# Substitutions in a minibinder directed at a Salipiger STAS domain-containing protein

The target was a STAS domain-containing protein from Salipiger.

Target sequence: MTDVHFHALEPARNRNGEDALVPFLLGARHLPVTISARDVGRLDSHRLQILLVAQKQWASEGIAFQLTDANDTFRAGLERLGLAPDHFDKDPLQ

Starting minibinder: SKLEKKIDEALKNLAKKKGSKVAYEMLSSLIKYVLRDKKDEKFMEELIKVIEKSIDKSEKEAKLAILNFLKEKVKDPDALEVIEFDIKLVQ

In silico complex, binder last:
């Protein structure tokens, strides 16, 4: 078992069953998680909704949910999809 | 639309009764995502009724009642994955 539950978002959504975001989050339930947006080339609405659901659930349980390395492409994706570009910049617990 | 506004009002009322803005924000976001693809009047009217009937439930039970309704009615595989993920997280 690792000390940190970490997942790097893929550049774009993988529809062929190799997208690991949901299995990662389910496997990291009740544990603090860090998700990197470093490699994001296009933020799809599906992955955004998964991230929003997880952010709210982790916050309701008092557990750290952190998104790191948000690049300009990720932030532009948030704006295109109707969110503030800094929506994920702060851990709700910090 | 008038029905979309009524859905939002029902969610705000539920959140006020539960004292939880987190419940409103999560459900509102998910329901807006669902409504991108499914906007028929019958669906929206039924959703309003489920939200209104959830006022008497605990926060967890209200969330699950709404999520299970969405799971039964929504056919878009992408939206279903989000709904099922949320159900698994709540439980």

Nothing was tested experimentally: all structures and effects on binding are a model's predictions.

## Trial 1: D37N

The starting design served as the first reference. Its loop residue Asp37, which had no lasting contact with the target, was changed to asparagine. Predicted binding was essentially unchanged, and the reference was kept. Asn37 made no contact either, so the charge here probably mattered little.

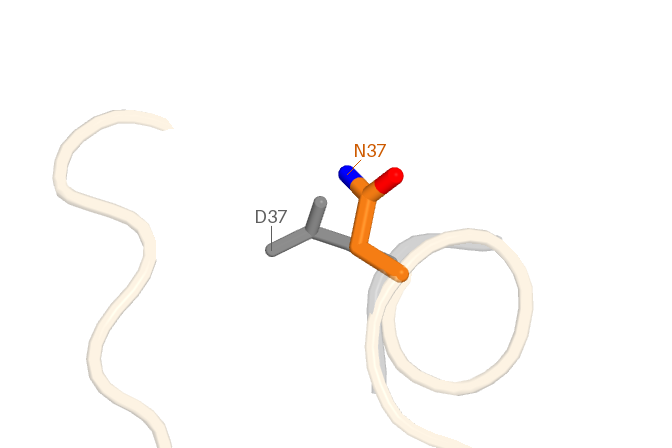
D37N, with no target residue near enough to draw; close-ups show old side chains in gray, new ones in orange and target residues in blue. Here and below, any dashes link polar atoms that lie close in one sampled model; a bond that most other predictions lack is treated as absent in the text.

## Trial 2: V22A and D78L

Binder Val22, in helix 2, lay against target Lys56. Asp78, in helix 5, formed salt bridges with target Arg13 and Arg15 and a backbone hydrogen bond with His46. Together, the substitutions were predicted to weaken binding greatly and were dropped. The variant could not be placed reliably on the target. Leucine cannot pair with arginine as aspartate does, a plausible cause, although D78L was not tested alone.

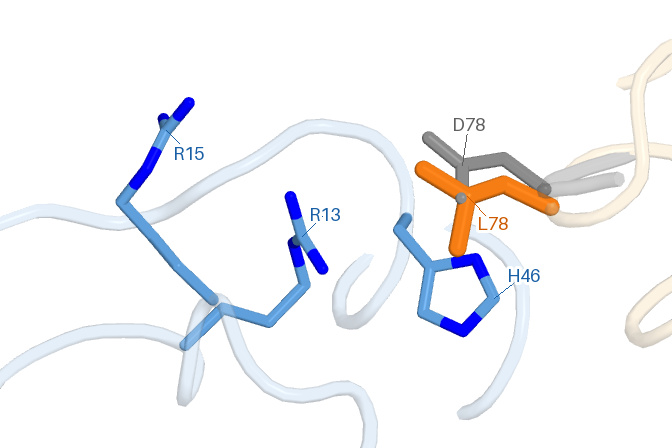
D78L with target Arg13, Arg15 and His46.

## Trial 3: E25D and V82D

Glu25, in binder helix 2, formed a salt bridge with target Lys56, while Val82, in helix 5, rested on target Gln49 and Ile50. With both changed to aspartate, computed binding fell sharply, and the pair was discarded. No dependable binding geometry emerged. The shorter acid may have failed to reach Lys56, or a charge beside Ile50 may have been costly to bury.

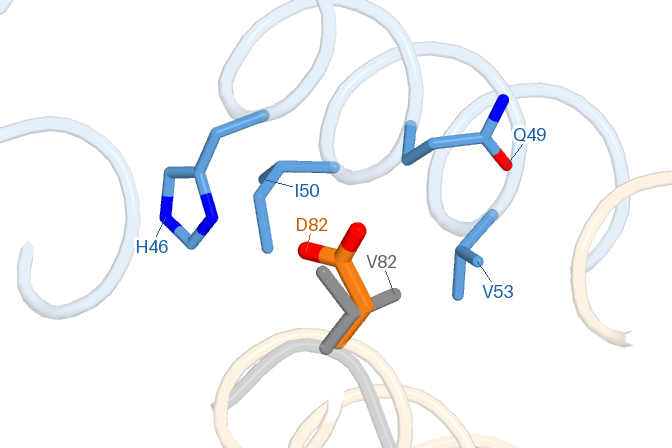
V82D laid onto the earlier design's pose, with target His46, Gln49, Ile50 and Val53.

## Trial 4: F85L

Phe85, in binder helix 5, covered a hydrophobic patch of target Val22, Leu25, Leu26, Ile50, Val53 and Ala54. Leucine was expected to enhance affinity, and this variant became the reference. Leu85 touched only Val22, Leu26 and Ile50. Nearby, binder Asp78 lost its bridge to Arg15 but settled against His46, Val82 left Ile50, and Glu81 approached target Val22 and Glu18. The smaller side chain may have seated the helix more comfortably, though the contacts alone did not explain the gain.

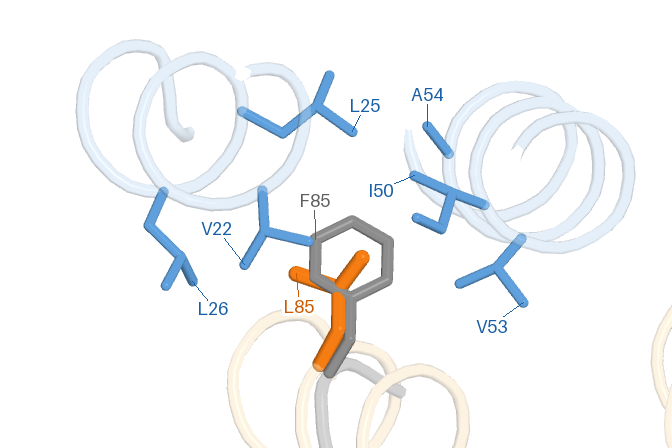
F85L with target Val22, Leu25, Leu26, Ile50, Val53 and Ala54.

## Trial 5: E81L and L89T

In binder helix 5, Glu81 touched target Val22, hydrogen-bonded to His46 and sat near the like-charged Glu18. Leu89 nestled against target Arg29, Gln57 and Trp58, its backbone bonding to Arg29. Predicted binding was much weaker with the two substitutions, and neither was retained. The complex's arrangement became uncertain. Small, polar threonine may have filled the site beside Trp58 poorly, but its effect could not be separated from that of E81L.

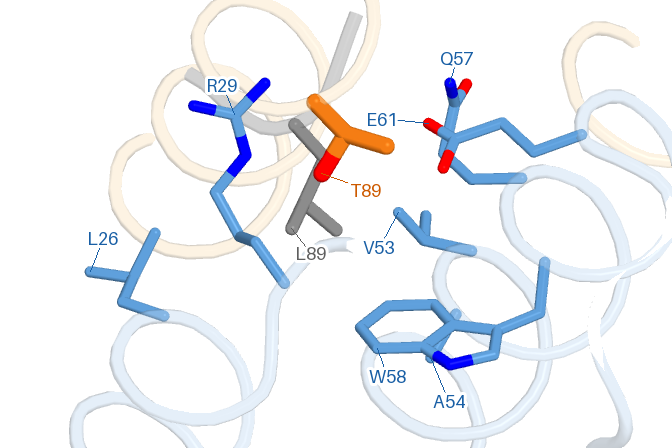
L89T laid onto the earlier design's pose, with target residues including Arg29, Gln57 and Trp58.

## Trial 6: L89F

Binder Leu89, lodged against target Arg29, Gln57 and Trp58, was next replaced by phenylalanine alone. Computed binding went down, so leucine stayed. Phe89 kept those neighbours, also reached Leu26, Val53 and Ala54, and added a backbone hydrogen bond to Gln57. Broader contact was thus no guarantee of improvement; the rigid ring may have fitted less well.

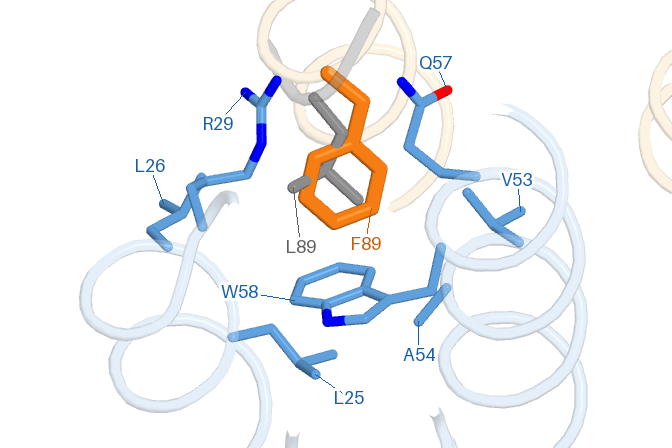
L89F with target residues including Leu26, Arg29, Gln57 and Trp58.

## Trial 7: E41D and E81G

Glu41, in binder helix 3, had no persistent target contact, whereas Glu81 touched target Val22 and His46 and lay close to Glu18. The pair of substitutions was predicted to strengthen binding, and both entered the reference. Neither new residue engaged the target. Relief of repulsion from Glu18 could have outweighed the lost hydrogen bond to His46, but neither change was isolated, and E81L had also removed that charge in an unsuccessful pair.

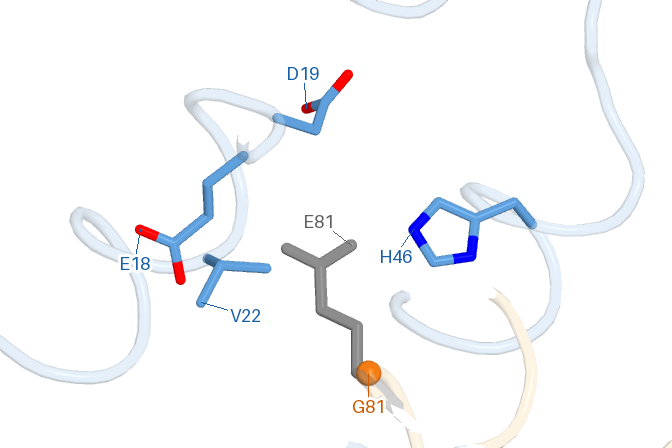
E81G with target Glu18, Asp19, Val22 and His46.

## Trial 8: D86T

Asp86, in binder helix 5, pressed against target Val53. With threonine, computed binding rose substantially, and the variant became the reference. Thr86 only grazed Val53, but binder Met26 now reached that residue, and Lys63 formed hydrogen bonds with target Gln57 and Ser60. Removing a charge from beside a hydrophobic side chain probably let the surrounding surfaces close together.

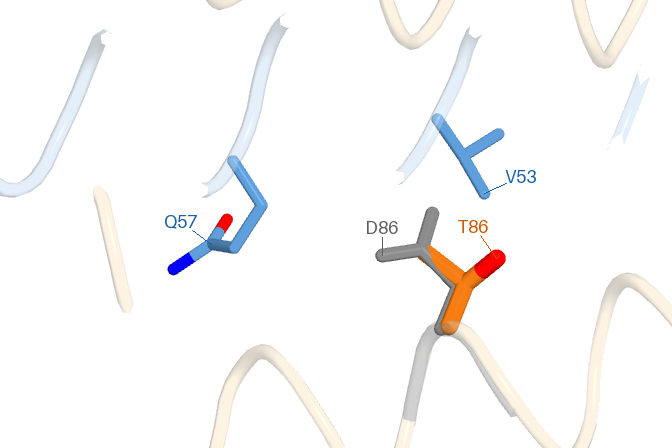
D86T with target Val53 and Gln57.

## Trial 9: K63N

Lys63, in binder helix 4, hydrogen-bonded to target Gln57 and Ser60. Asparagine was expected to reduce affinity and was not adopted. Asn63 held no lasting contact, probably being too short to span the gap. Binder Val82 also lost target Val53, and Leu89 lost Leu25, while Thr86 moved against Val53.

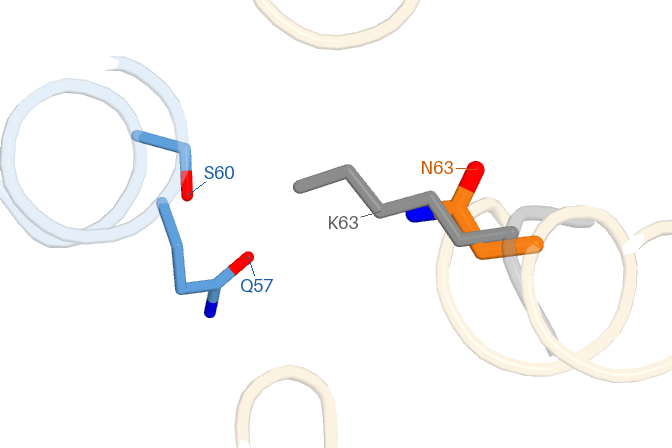
K63N with target Gln57 and Ser60.

## Trial 10: V22A

Binder Val22, which by now rested on target Ala59 and Ser60, was shortened to alanine. Computed binding hardly moved, and the reference stood. Ala22 retained only Ser60, suggesting that the Ala59 contact contributed little. This tolerance pointed toward D78L as the problem in trial 2, although the background had since changed.

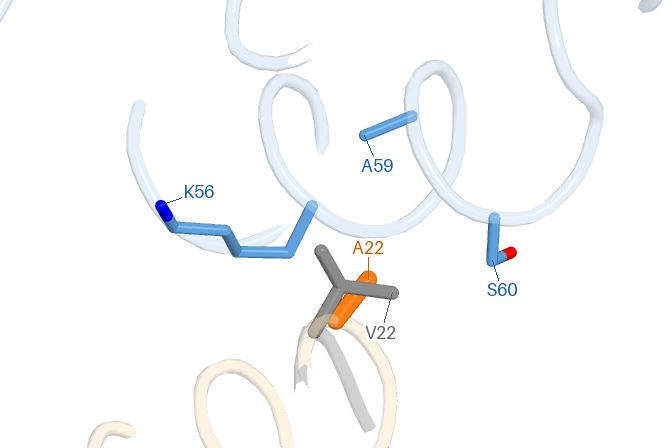
V22A with target Lys56, Ala59 and Ser60.

## Trial 11: R36N

Arg36, in binder helix 2, only brushed target Ser45 in the reference. Asparagine was predicted to leave binding about the same and was not carried forward. Asn36 lost even that contact, which had apparently been dispensable.

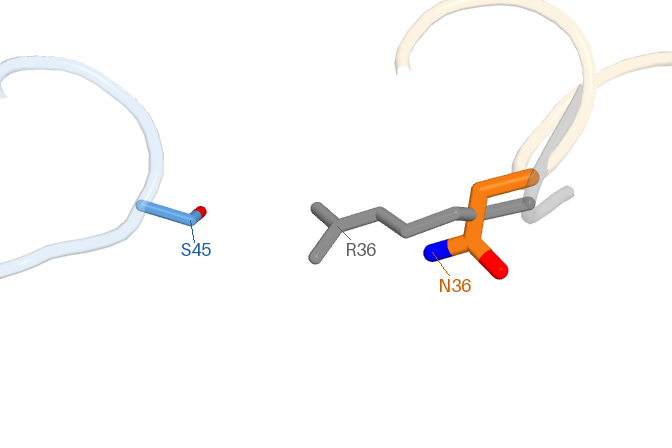
R36N with target Ser45.

## Trial 12: L30N

Leu30, in binder helix 2, made marginal contact with target Gln49. Predicted binding was weaker with asparagine, so leucine remained. Asn30 and the backbone of binder Ser29 both gained hydrogen bonds to Gln49, but Lys63 lost its bonds to Gln57 and Ser60, and Leu89 lost Leu25. Leucine may have supported the binder's helical packing in a way that a polar residue could not.

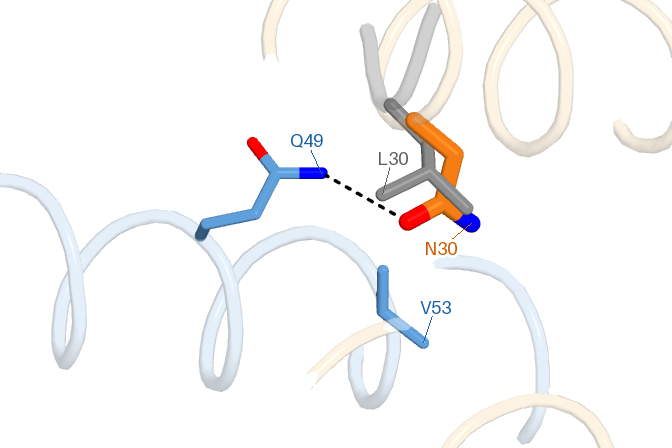
L30N with target Gln49 and Val53.

## Trial 13: V22L

Binder Val22, against target Ala59 and Ser60, was enlarged to leucine. No appreciable change in affinity was expected, and valine was kept. Leu22 touched the same residues, while binder Lys63 lost its bond to Ser60. This position seemed indifferent to modest changes in size.

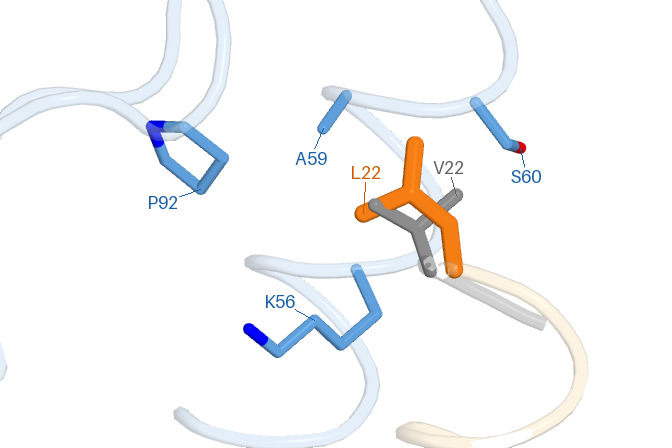
V22L with target Lys56, Ala59, Ser60 and Pro92.

## Trial 14: T86S

Binder Thr86, in light contact with target Val53, was changed to serine. Computed binding stayed level, leaving the reference unaltered. Ser86 skimmed Val53 similarly, suggesting that the earlier gain came from removing aspartate rather than from threonine's methyl group.

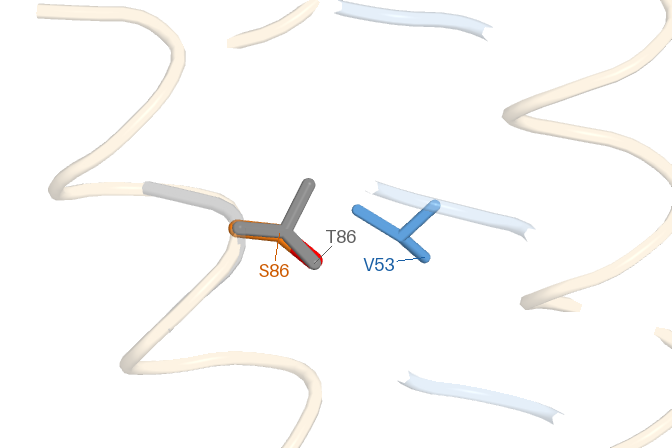
T86S with target Val53.

## Trial 15: V90I

Val90, near the end of binder helix 5, just reached target Gln57. Predicted binding with isoleucine was comparable, and the substitution was set aside. Ile90 lightly touched Arg29 as well, and binder Lys63 again lost Ser60. The extra carbon was probably too peripheral to matter.

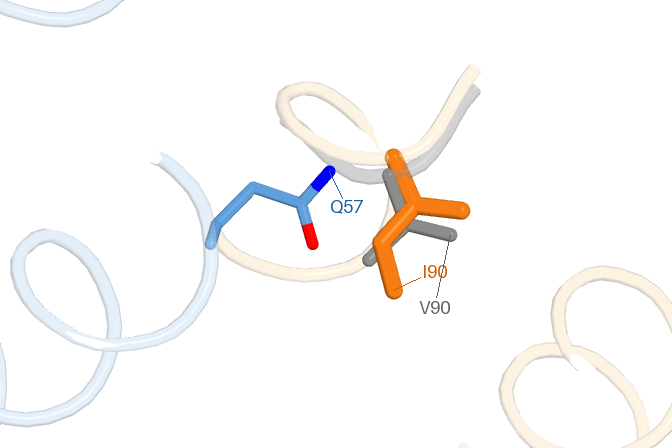
V90I with target Gln57.

## Trial 16: K63V

Binder Lys63, the hydrogen-bond partner of target Gln57 and Ser60, was replaced by valine. This was predicted to weaken binding, and lysine was retained. Val63 did not engage the target, and binder Met26 lost Val53. Valine has neither lysine's reach nor its amino group, which probably explained the decline.

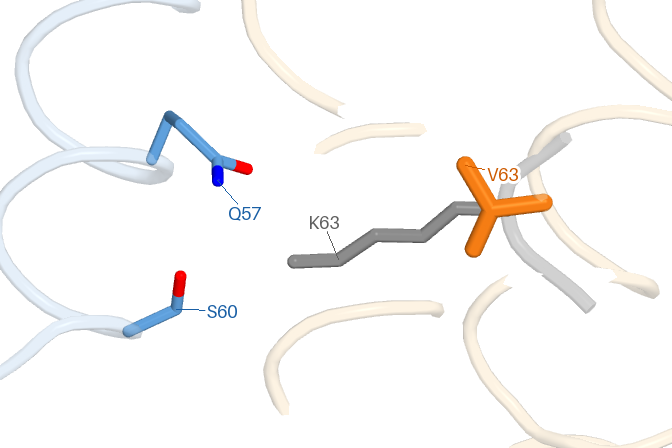
K63V with target Gln57 and Ser60.

## Trial 17: L30Q and V90I

Binder Leu30 and Val90 lightly touched target Gln49 and Gln57, respectively. In combination, the substitutions were expected to reduce affinity, and the reference was kept. Gln30 and Thr86 lay against target Val53, which binder Met26 no longer reached, and Ile90 grazed Arg29 and Gln57. Because V90I alone had been neutral, L30Q was the likelier cause, consistent with a polar amide being a poor replacement for Leu30.

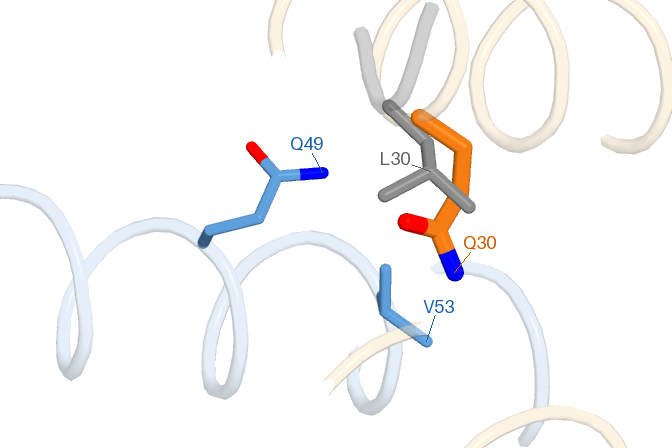
L30Q with target Gln49 and Val53.

## Trial 18: K63L

Leucine was tried in place of binder Lys63, which bonded to target Gln57 and Ser60. Computed binding dropped steeply, and the variant was rejected. Leu63 and binder Ala23 met target Lys56, binder Val22 shifted from Ser60 to Gln55 and Pro92, and Glu25 lost its salt bridge to Lys56. This wider rearrangement may explain why leucine cost more than asparagine or valine.

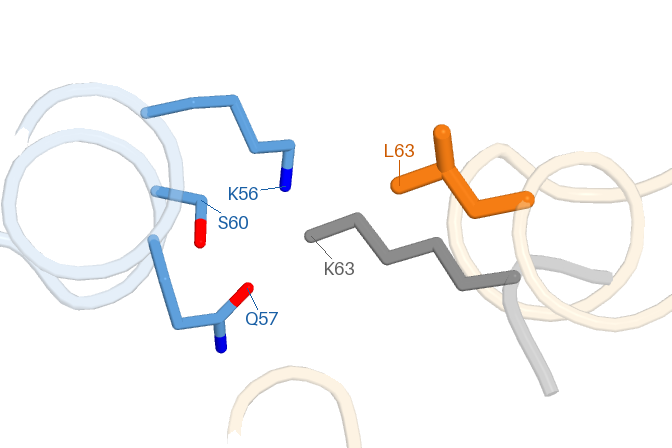
K63L with target Lys56, Gln57 and Ser60.

## Trial 19: L85E

Binder Leu85, seated among target Val22, Leu26 and Ile50, was changed to glutamate. Predicted binding was far weaker, so leucine stayed. Glu85 kept Val22 and Ile50 and hydrogen-bonded to His46 but lost Leu26, while binder Val82 left Val53 and Leu89 left Arg29. The new bond probably could not repay the cost of burying a charge in a hydrophobic patch.

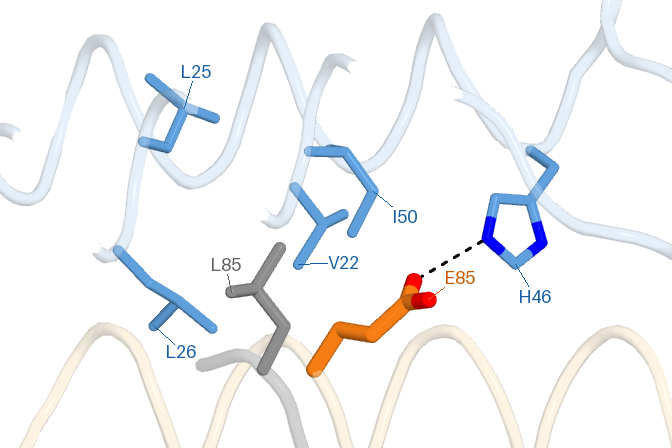
L85E with target Val22, Leu25, Leu26, His46 and Ile50.

## The final design and the target's preferences

The best design was the reference established in trial 8, carrying E41D, E81G, F85L and D86T. Its predicted binding was much stronger than that of the starting design, and its interface was modelled with confidence.

Final sequence: SKLEKKIDEALKNLAKKKGSKVAYEMLSSLIKYVLRDKKDDKFMEELIKVIEKSIDKSEKEAKLAILNFLKEKVKDPDALGVIELTIKLVQ

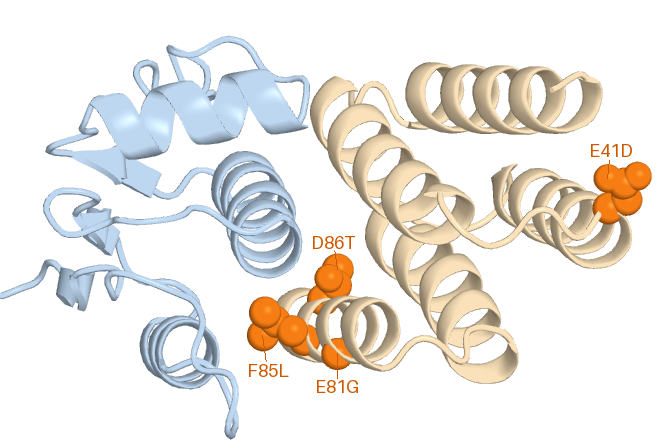
The final complex, with the target in pale blue, the binder in pale orange and side chains that differ from the start as orange spheres.

The predictions favored an aliphatic face on binder helix 5: Val82 against target Gln49 and Val53, Leu85 against Val22, Leu26 and Ile50, and Leu89 against Leu25, Arg29 and Trp58. Leucine outperformed phenylalanine at both 85 and 89. Position 86 preferred a small, uncharged residue, and glycine at 81, introduced alongside E41D, left no acid near target Glu18.

Around this core, the predictions favored the long, charged Lys63 reaching target Gln57 and Ser60, although the Ser60 bond alone appeared dispensable. Binder Glu25 and Asp78 paired with target Lys56 and Arg13 and seemed worth keeping, though each was altered only in combination. Binder Met26, Ser29, Tyr33 and Lys88 completed the interface but were never varied. Positions 22, 36, 37 and 90 tolerated the single changes tried.

The predictions disfavored acids facing the hydrophobic patch at 85, 86 and possibly 82, polar amides in place of Leu30, and shorter, uncharged replacements for Lys63.